Side-chain swaps in a minibinder against a Panacea domain protein

The starting design was a 78-residue minibinder that laid two helices against its target, an antitoxin SocA-like Panacea domain-containing protein from the Terrabacteria group. All structures and binding effects here are model predictions, and experiments might show otherwise.

Target: MTIRQFADHVISVSNSKGNGITNLQLQKVMYFALGNYIRENGIDDLVFDVYTEPFEAWTYGPVVRSEYFRHKSFGRYTIRSNGEYNRNYINFDKYILKYMKKSPNELVEESHMHSTWLKNREAILRQVPIEYELEDLSRDFAI

Starting binder: DEEEEKKEYYEKQRAYFKQLGGQLKNKLIELFKELIESGGKNAKKIIKKIIRVIKLMIFLAEWKEEVEEKEKEEEEQQ

The binder's first helix ran along the target's Gly42 and Ile43 loop, hydrogen bonding to nearby backbone. Its second lay against the target helix spanning Leu134 to Ala142, and both reached target Phe48. Each mutant was compared with the parent sequence, the best binder up to that point.

The first mutant changed leucine 20 to methionine, lysine 55 to histidine and glutamate 66 to alanine. The leucine had rested on the target loop, the lysine grazed target Glu135, and the glutamate formed a salt bridge with target Arg139. Predicted binding strength shrank sharply. No reliable pose emerged, possibly in part because alanine cannot keep that bridge.

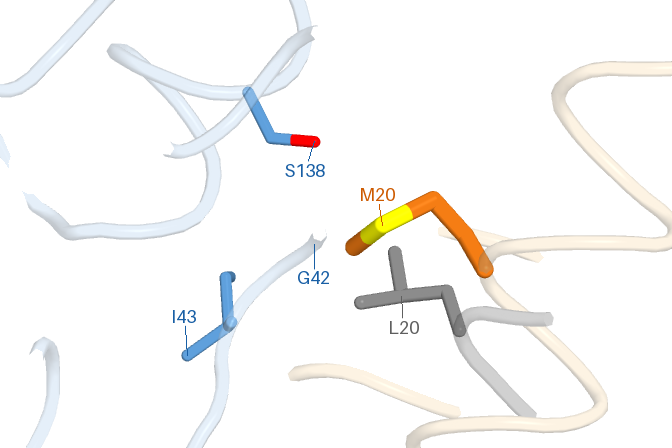
Leucine 20 to methionine, with the old side chain gray, the new one orange, and target Gly42, Ile43 and Ser138 blue. Only one of the repeated predictions is pictured each time, with dashes for its possible hydrogen bonds; the text counts only contacts that most of the models share.

Next came lysine 12 to glutamate, glutamine 19 to lysine and arginine 52 to histidine, where the binder had met target Ile143, the Asn41 backbone and, faintly, Leu134. Together they greatly impaired modelled binding. The placement became uncertain, leaving no contacts to explain why.

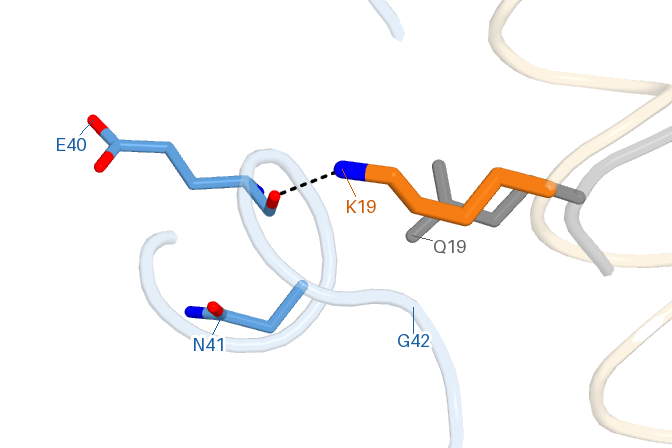
Glutamine 19 to lysine beside target Glu40, Asn41 and Gly42.

Lysine 12 to alanine and glutamate 66 to lysine replaced partners of target Ile143 and Arg139. Computed engagement waned steeply. No dependable complex formed, perhaps because a positive charge would now face the arginine.

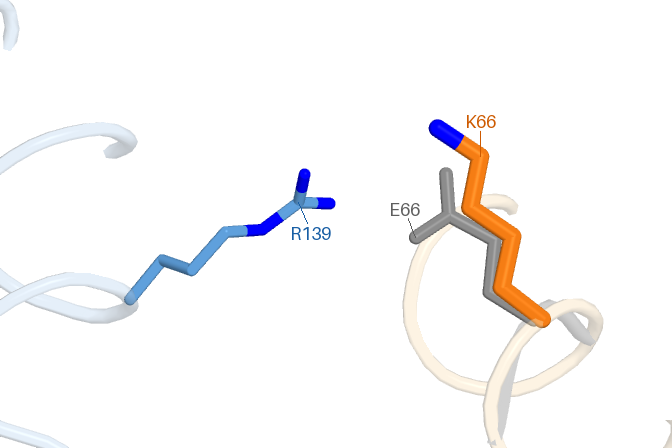
Glutamate 66 to lysine, overlaid on the parent pose, with target Arg139.

Tyrosine 16 to serine and leucine 24 to valine altered a hydrogen bond donor to the target's Ile38 backbone and a neighbour of its Phe48. The pair was predicted to be highly detrimental. The binder found no clear seat, and the shorter side chains may have lacked reach.

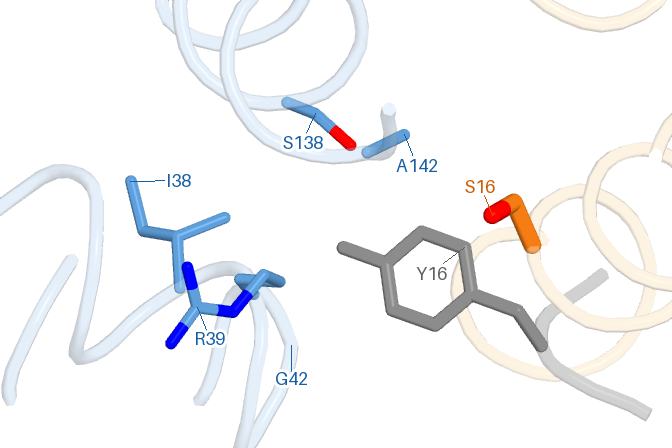
Tyrosine 16 to serine among target Ile38, Arg39, Gly42, Ser138 and Ala142.

Another mutant combined tyrosine 16 to isoleucine, glutamine 19 to isoleucine and lysine 27 to glutamine. The first two had bonded to target backbone at Ile38 and Asn41, while the lysine paired with target Asp45 and lay on Phe48. Modelled with the target, it seemed a far weaker binder. Its pose was unresolved, plausibly through lost polar contacts.

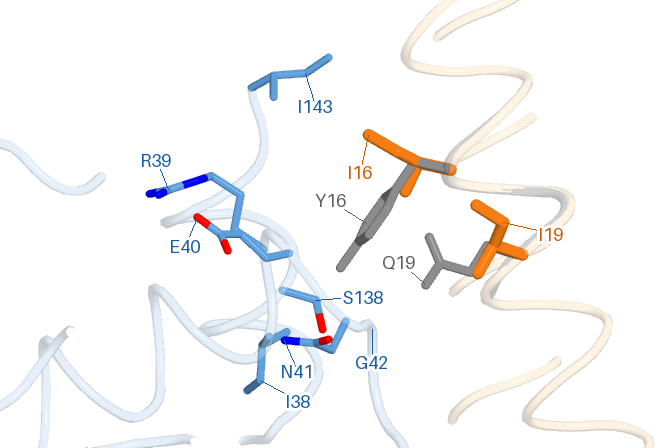
Tyrosine 16 and glutamine 19 to isoleucine, overlaid on the parent pose near target Ile38 and Asn41.

Leucine 20 to glycine and leucine 24 to valine trimmed the side chains covering the target's loop and Phe48. The binder ended up binding much worse in the prediction, with no settled position. Glycine removes packing and loosens helices, and either could have contributed.

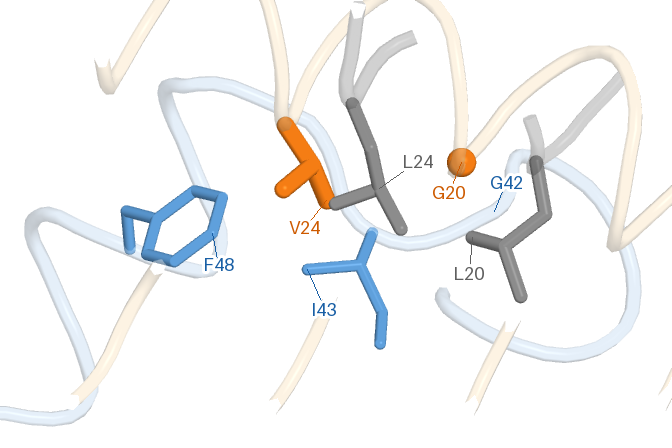
Leucine 20 to glycine and leucine 24 to valine, with target Gly42, Ile43 and Phe48.

Glutamine 13 to methionine, lysine 27 to arginine and tryptophan 63 to tyrosine followed. On the target, the glutamine had brushed Ile143, the lysine held Asp45, and the tryptophan covered Ser138, Arg139 and Ala142. Expected binding strength fell greatly. Although charge and aromatic character were kept, no trustworthy pose remained to suggest a cause.

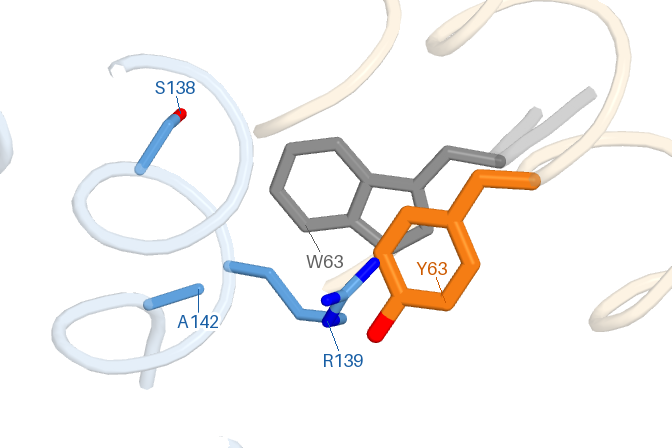
Tryptophan 63 to tyrosine against target Ser138, Arg139 and Ala142.

Leucine 56 to valine, phenylalanine 59 to alanine and glutamate 66 to glutamine reworked the face touching target Phe48, Leu134, Glu135 and Arg139. In the parent sequence, they severely impaired predicted binding. The docking was indefinite, probably reflecting less nonpolar surface and the missing charge.

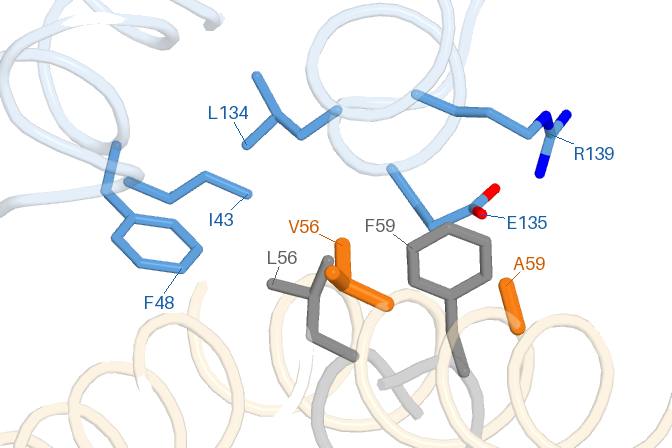
Leucine 56 to valine and phenylalanine 59 to alanine near target Phe48, Leu134, Glu135 and Arg139.

Leucine 24 to valine, lysine 55 to glutamine and phenylalanine 59 to methionine changed neighbours of target Phe48, Glu135 and Arg139. Modelled engagement waned. The binder sat differently, with Val24 on target Met113, Met59 on target Leu118 and Lys119, and Gln55 lacking a lasting partner. That move suggests the original fit had been disturbed.

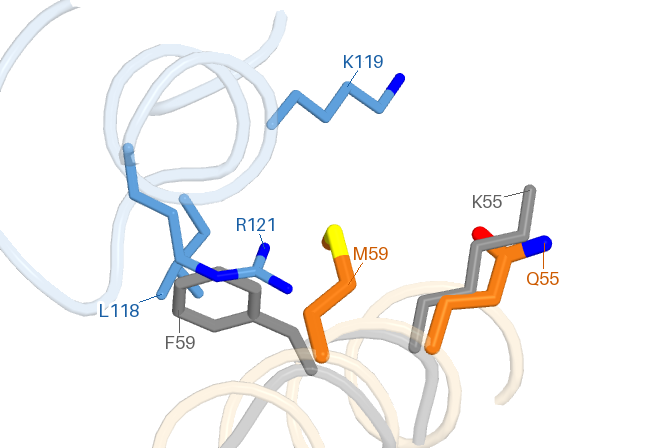
Phenylalanine 59 to methionine and lysine 55 to glutamine near target Leu118, Lys119 and Arg121, with the parent overlaid on the new pose.

Leucine 24 to serine, valine 53 to lysine and phenylalanine 59 to histidine came next. The first two had bordered target Phe48, and the ring lay on target Glu135 and Arg139. The set was computed to be strongly detrimental. No convincing arrangement appeared, and polar groups presumably suited these packing positions poorly.

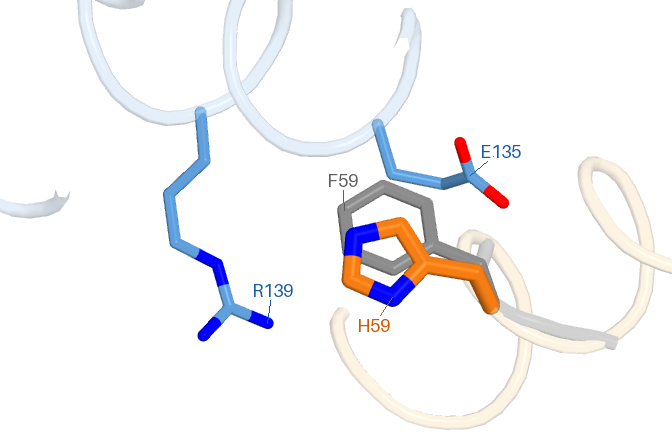
Phenylalanine 59 to histidine, overlaid on the parent pose, with target Glu135 and Arg139.

Phenylalanine 32 to isoleucine and arginine 52 to lysine involved one residue without a regular target partner and one skimming target Leu134. In the modelled complex this seemed a stronger binder, and it became the parent sequence. Ile32 stayed off the interface, while Lys52 lightly touched target Tyr51 and Leu134. Such faint contacts do not explain the gain.

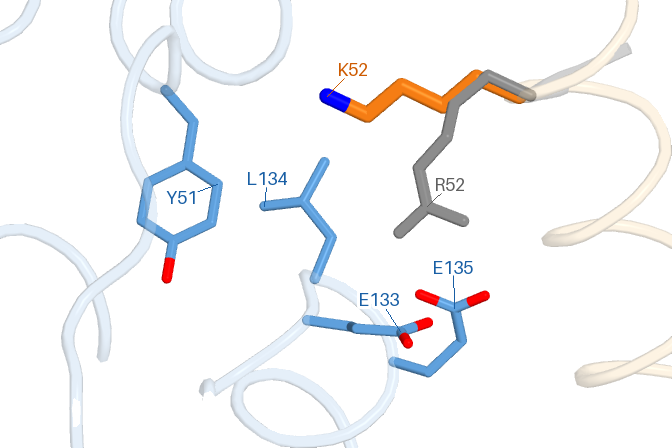
Arginine 52 to lysine near target Tyr51, Glu133, Leu134 and Glu135.

Aspartate 1 to asparagine, off the interface, accompanied tryptophan 63 to phenylalanine, over target Ser138, Arg139 and Ala142. The binder ended up with far worse predicted binding and could not be placed reliably. The smaller ring may have mattered in this background, but neither swap was isolated.

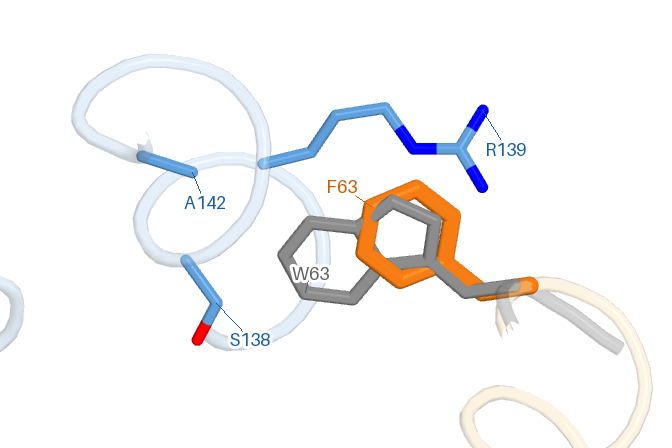
Tryptophan 63 to phenylalanine, overlaid on the parent pose, with target Ser138, Arg139 and Ala142.

Tryptophan 63 to phenylalanine was then combined with glutamine 13 to leucine and glutamine 19 to lysine. In the parent sequence, those glutamines bonded to target backbone at Ile143 and Asn41. Predicted binding strength grew, and all three swaps were carried forward. Leu13 met target Ala142, Lys19 bonded to the target's Glu40 backbone and leaned on Asn41, and Phe63 covered target Arg139, Ala142 and Ile143. Binder Tyr16 moved its hydrogen bond from target Ile38 to Ser138 and, like binder Leu20, left target Gly42. This repacking suggests that the smaller ring's value depended on its neighbours.

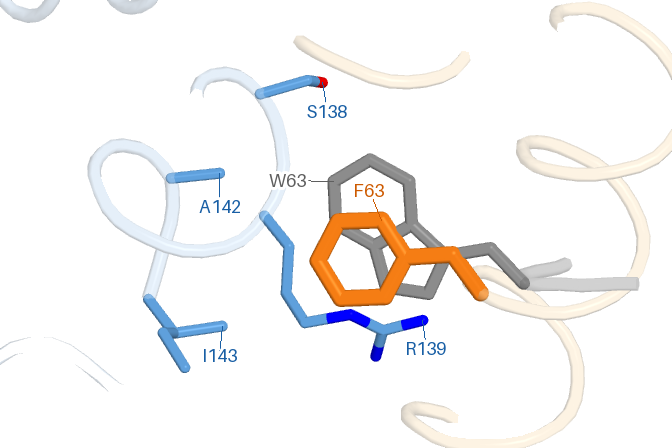
Tryptophan 63 to phenylalanine with target Ser138, Arg139, Ala142 and Ile143.

Leucine 24 to tyrosine, lysine 27 to glutamine and glutamate 66 to proline replaced a now glancing contact with target Phe48 and the bridges to target Asp45 and Arg139. Computed engagement dropped steeply. No firm pose survived, plausibly because both charges were gone and proline disrupts helices.

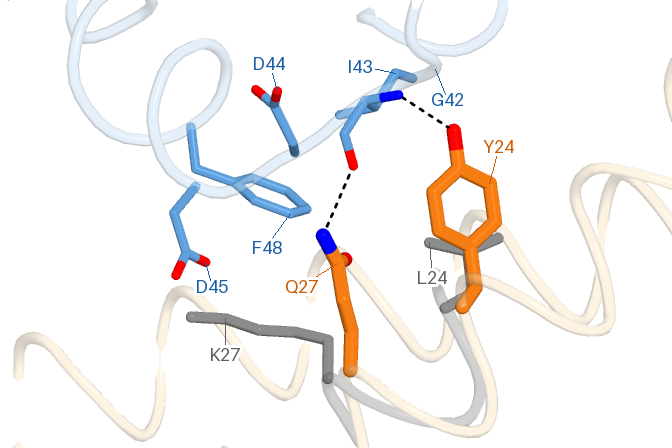
Lysine 27 to glutamine and leucine 24 to tyrosine near target Ile43, Asp45 and Phe48.

Lysine 27 to glutamate, leucine 56 to phenylalanine and phenylalanine 59 to tyrosine altered the partner of target Asp45 and the packing over target Phe48, Glu135, Ser138 and Arg139. They heavily impaired modelled binding. The placement was doubtful, with repulsion from Asp45 and crowding both possible causes.

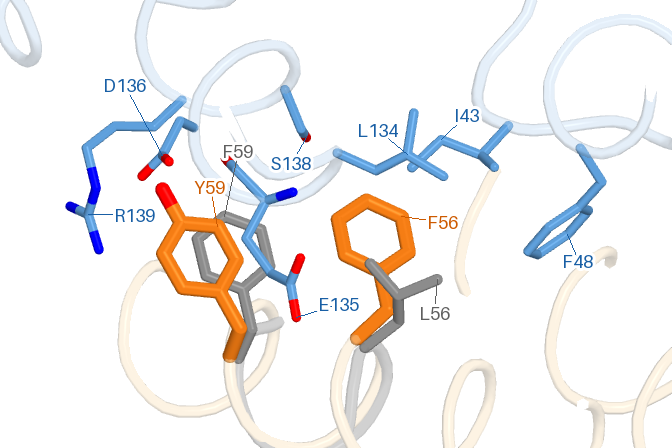
Phenylalanine 59 to tyrosine and leucine 56 to phenylalanine, overlaid on the parent pose near target Phe48, Glu135 and Arg139.

Lysine 6 to arginine, lysine 45 to glutamate and glutamate 65 to lysine changed residues with no persistent target contact. The combination was predicted to be beneficial and entered the parent sequence. The new residues also lacked target partners, so any explanation, such as altered helix stability, is conjecture.

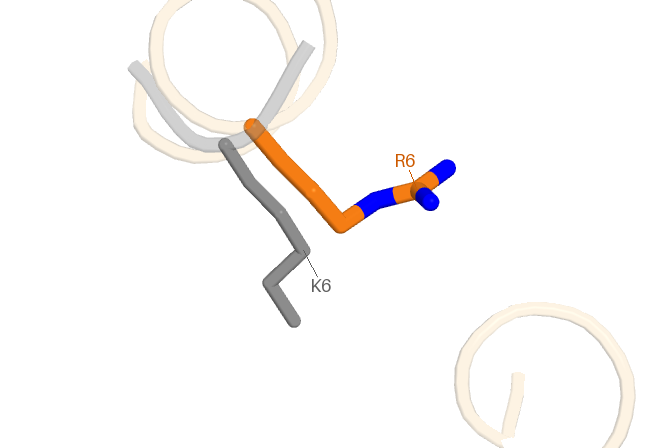
Lysine 6 to arginine, with no target residue close enough to draw.

Leucine 20 to phenylalanine, lysine 27 to tyrosine and phenylalanine 63 to tyrosine replaced contacts centred on target Ile43, Asp45 and Ala142, respectively. As modelled, this seemed a much weaker binder. It had no well-defined pose, perhaps owing to added bulk and the lost salt bridge.

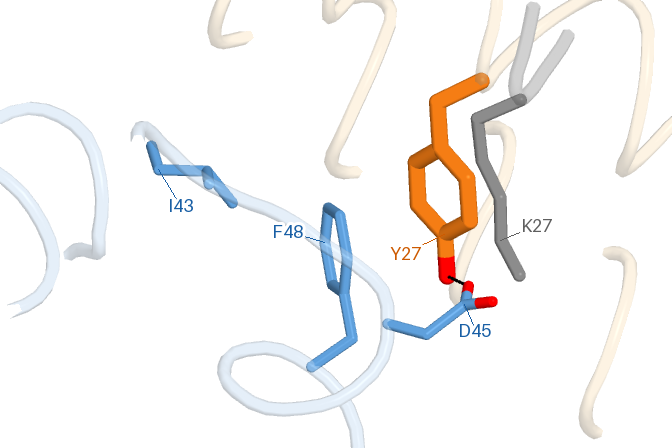
Lysine 27 to tyrosine beside target Ile43, Asp45 and Phe48.

The best design overall carried Arg6, Leu13, Lys19, Ile32, Glu45, Lys52, Phe63 and Lys65. Its interface was confidently modelled, and it was predicted to bind far better than the start.

Final binder: DEEEERKEYYEKLRAYFKKLGGQLKNKLIELIKELIESGGKNAKEIIKKIIKVIKLMIFLAEFKKEVEEKEKEEEEQQ

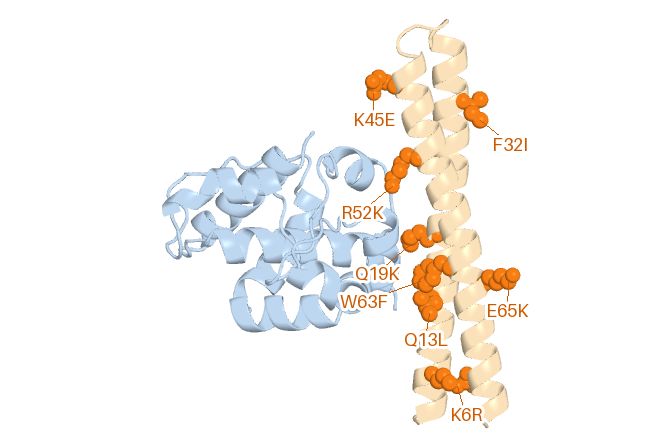
The final complex, with the target pale blue, the binder pale orange and side chains differing from the start as orange spheres.

The predictions favor a binder with nonpolar packing flanked by complementary charges. Leu20 covered target Ile43, Val53 and Leu56 met target Phe48, and Leu13, Phe59 and Phe63 lined the target from Glu135 to Ile143. Tyr16 hydrogen bonded to target Ser138, and Gln23 to target backbone at Asn41 and Ile43. Salt bridges joined Lys27 to target Asp45, Glu66 to target Arg139 and, in the final model, Lys52 to target Glu133 and Glu135.

They argue against shrinking the packing residues at binder positions 16, 20, 24, 56 and 59, putting polar groups at 24 and 53, or replacing Lys27 or Glu66. At position 63, tyrosine appeared only in much weaker predicted binders, while phenylalanine's outcome varied with the accompanying swaps. Since every mutant carried several swaps, these preferences are inferences from combinations.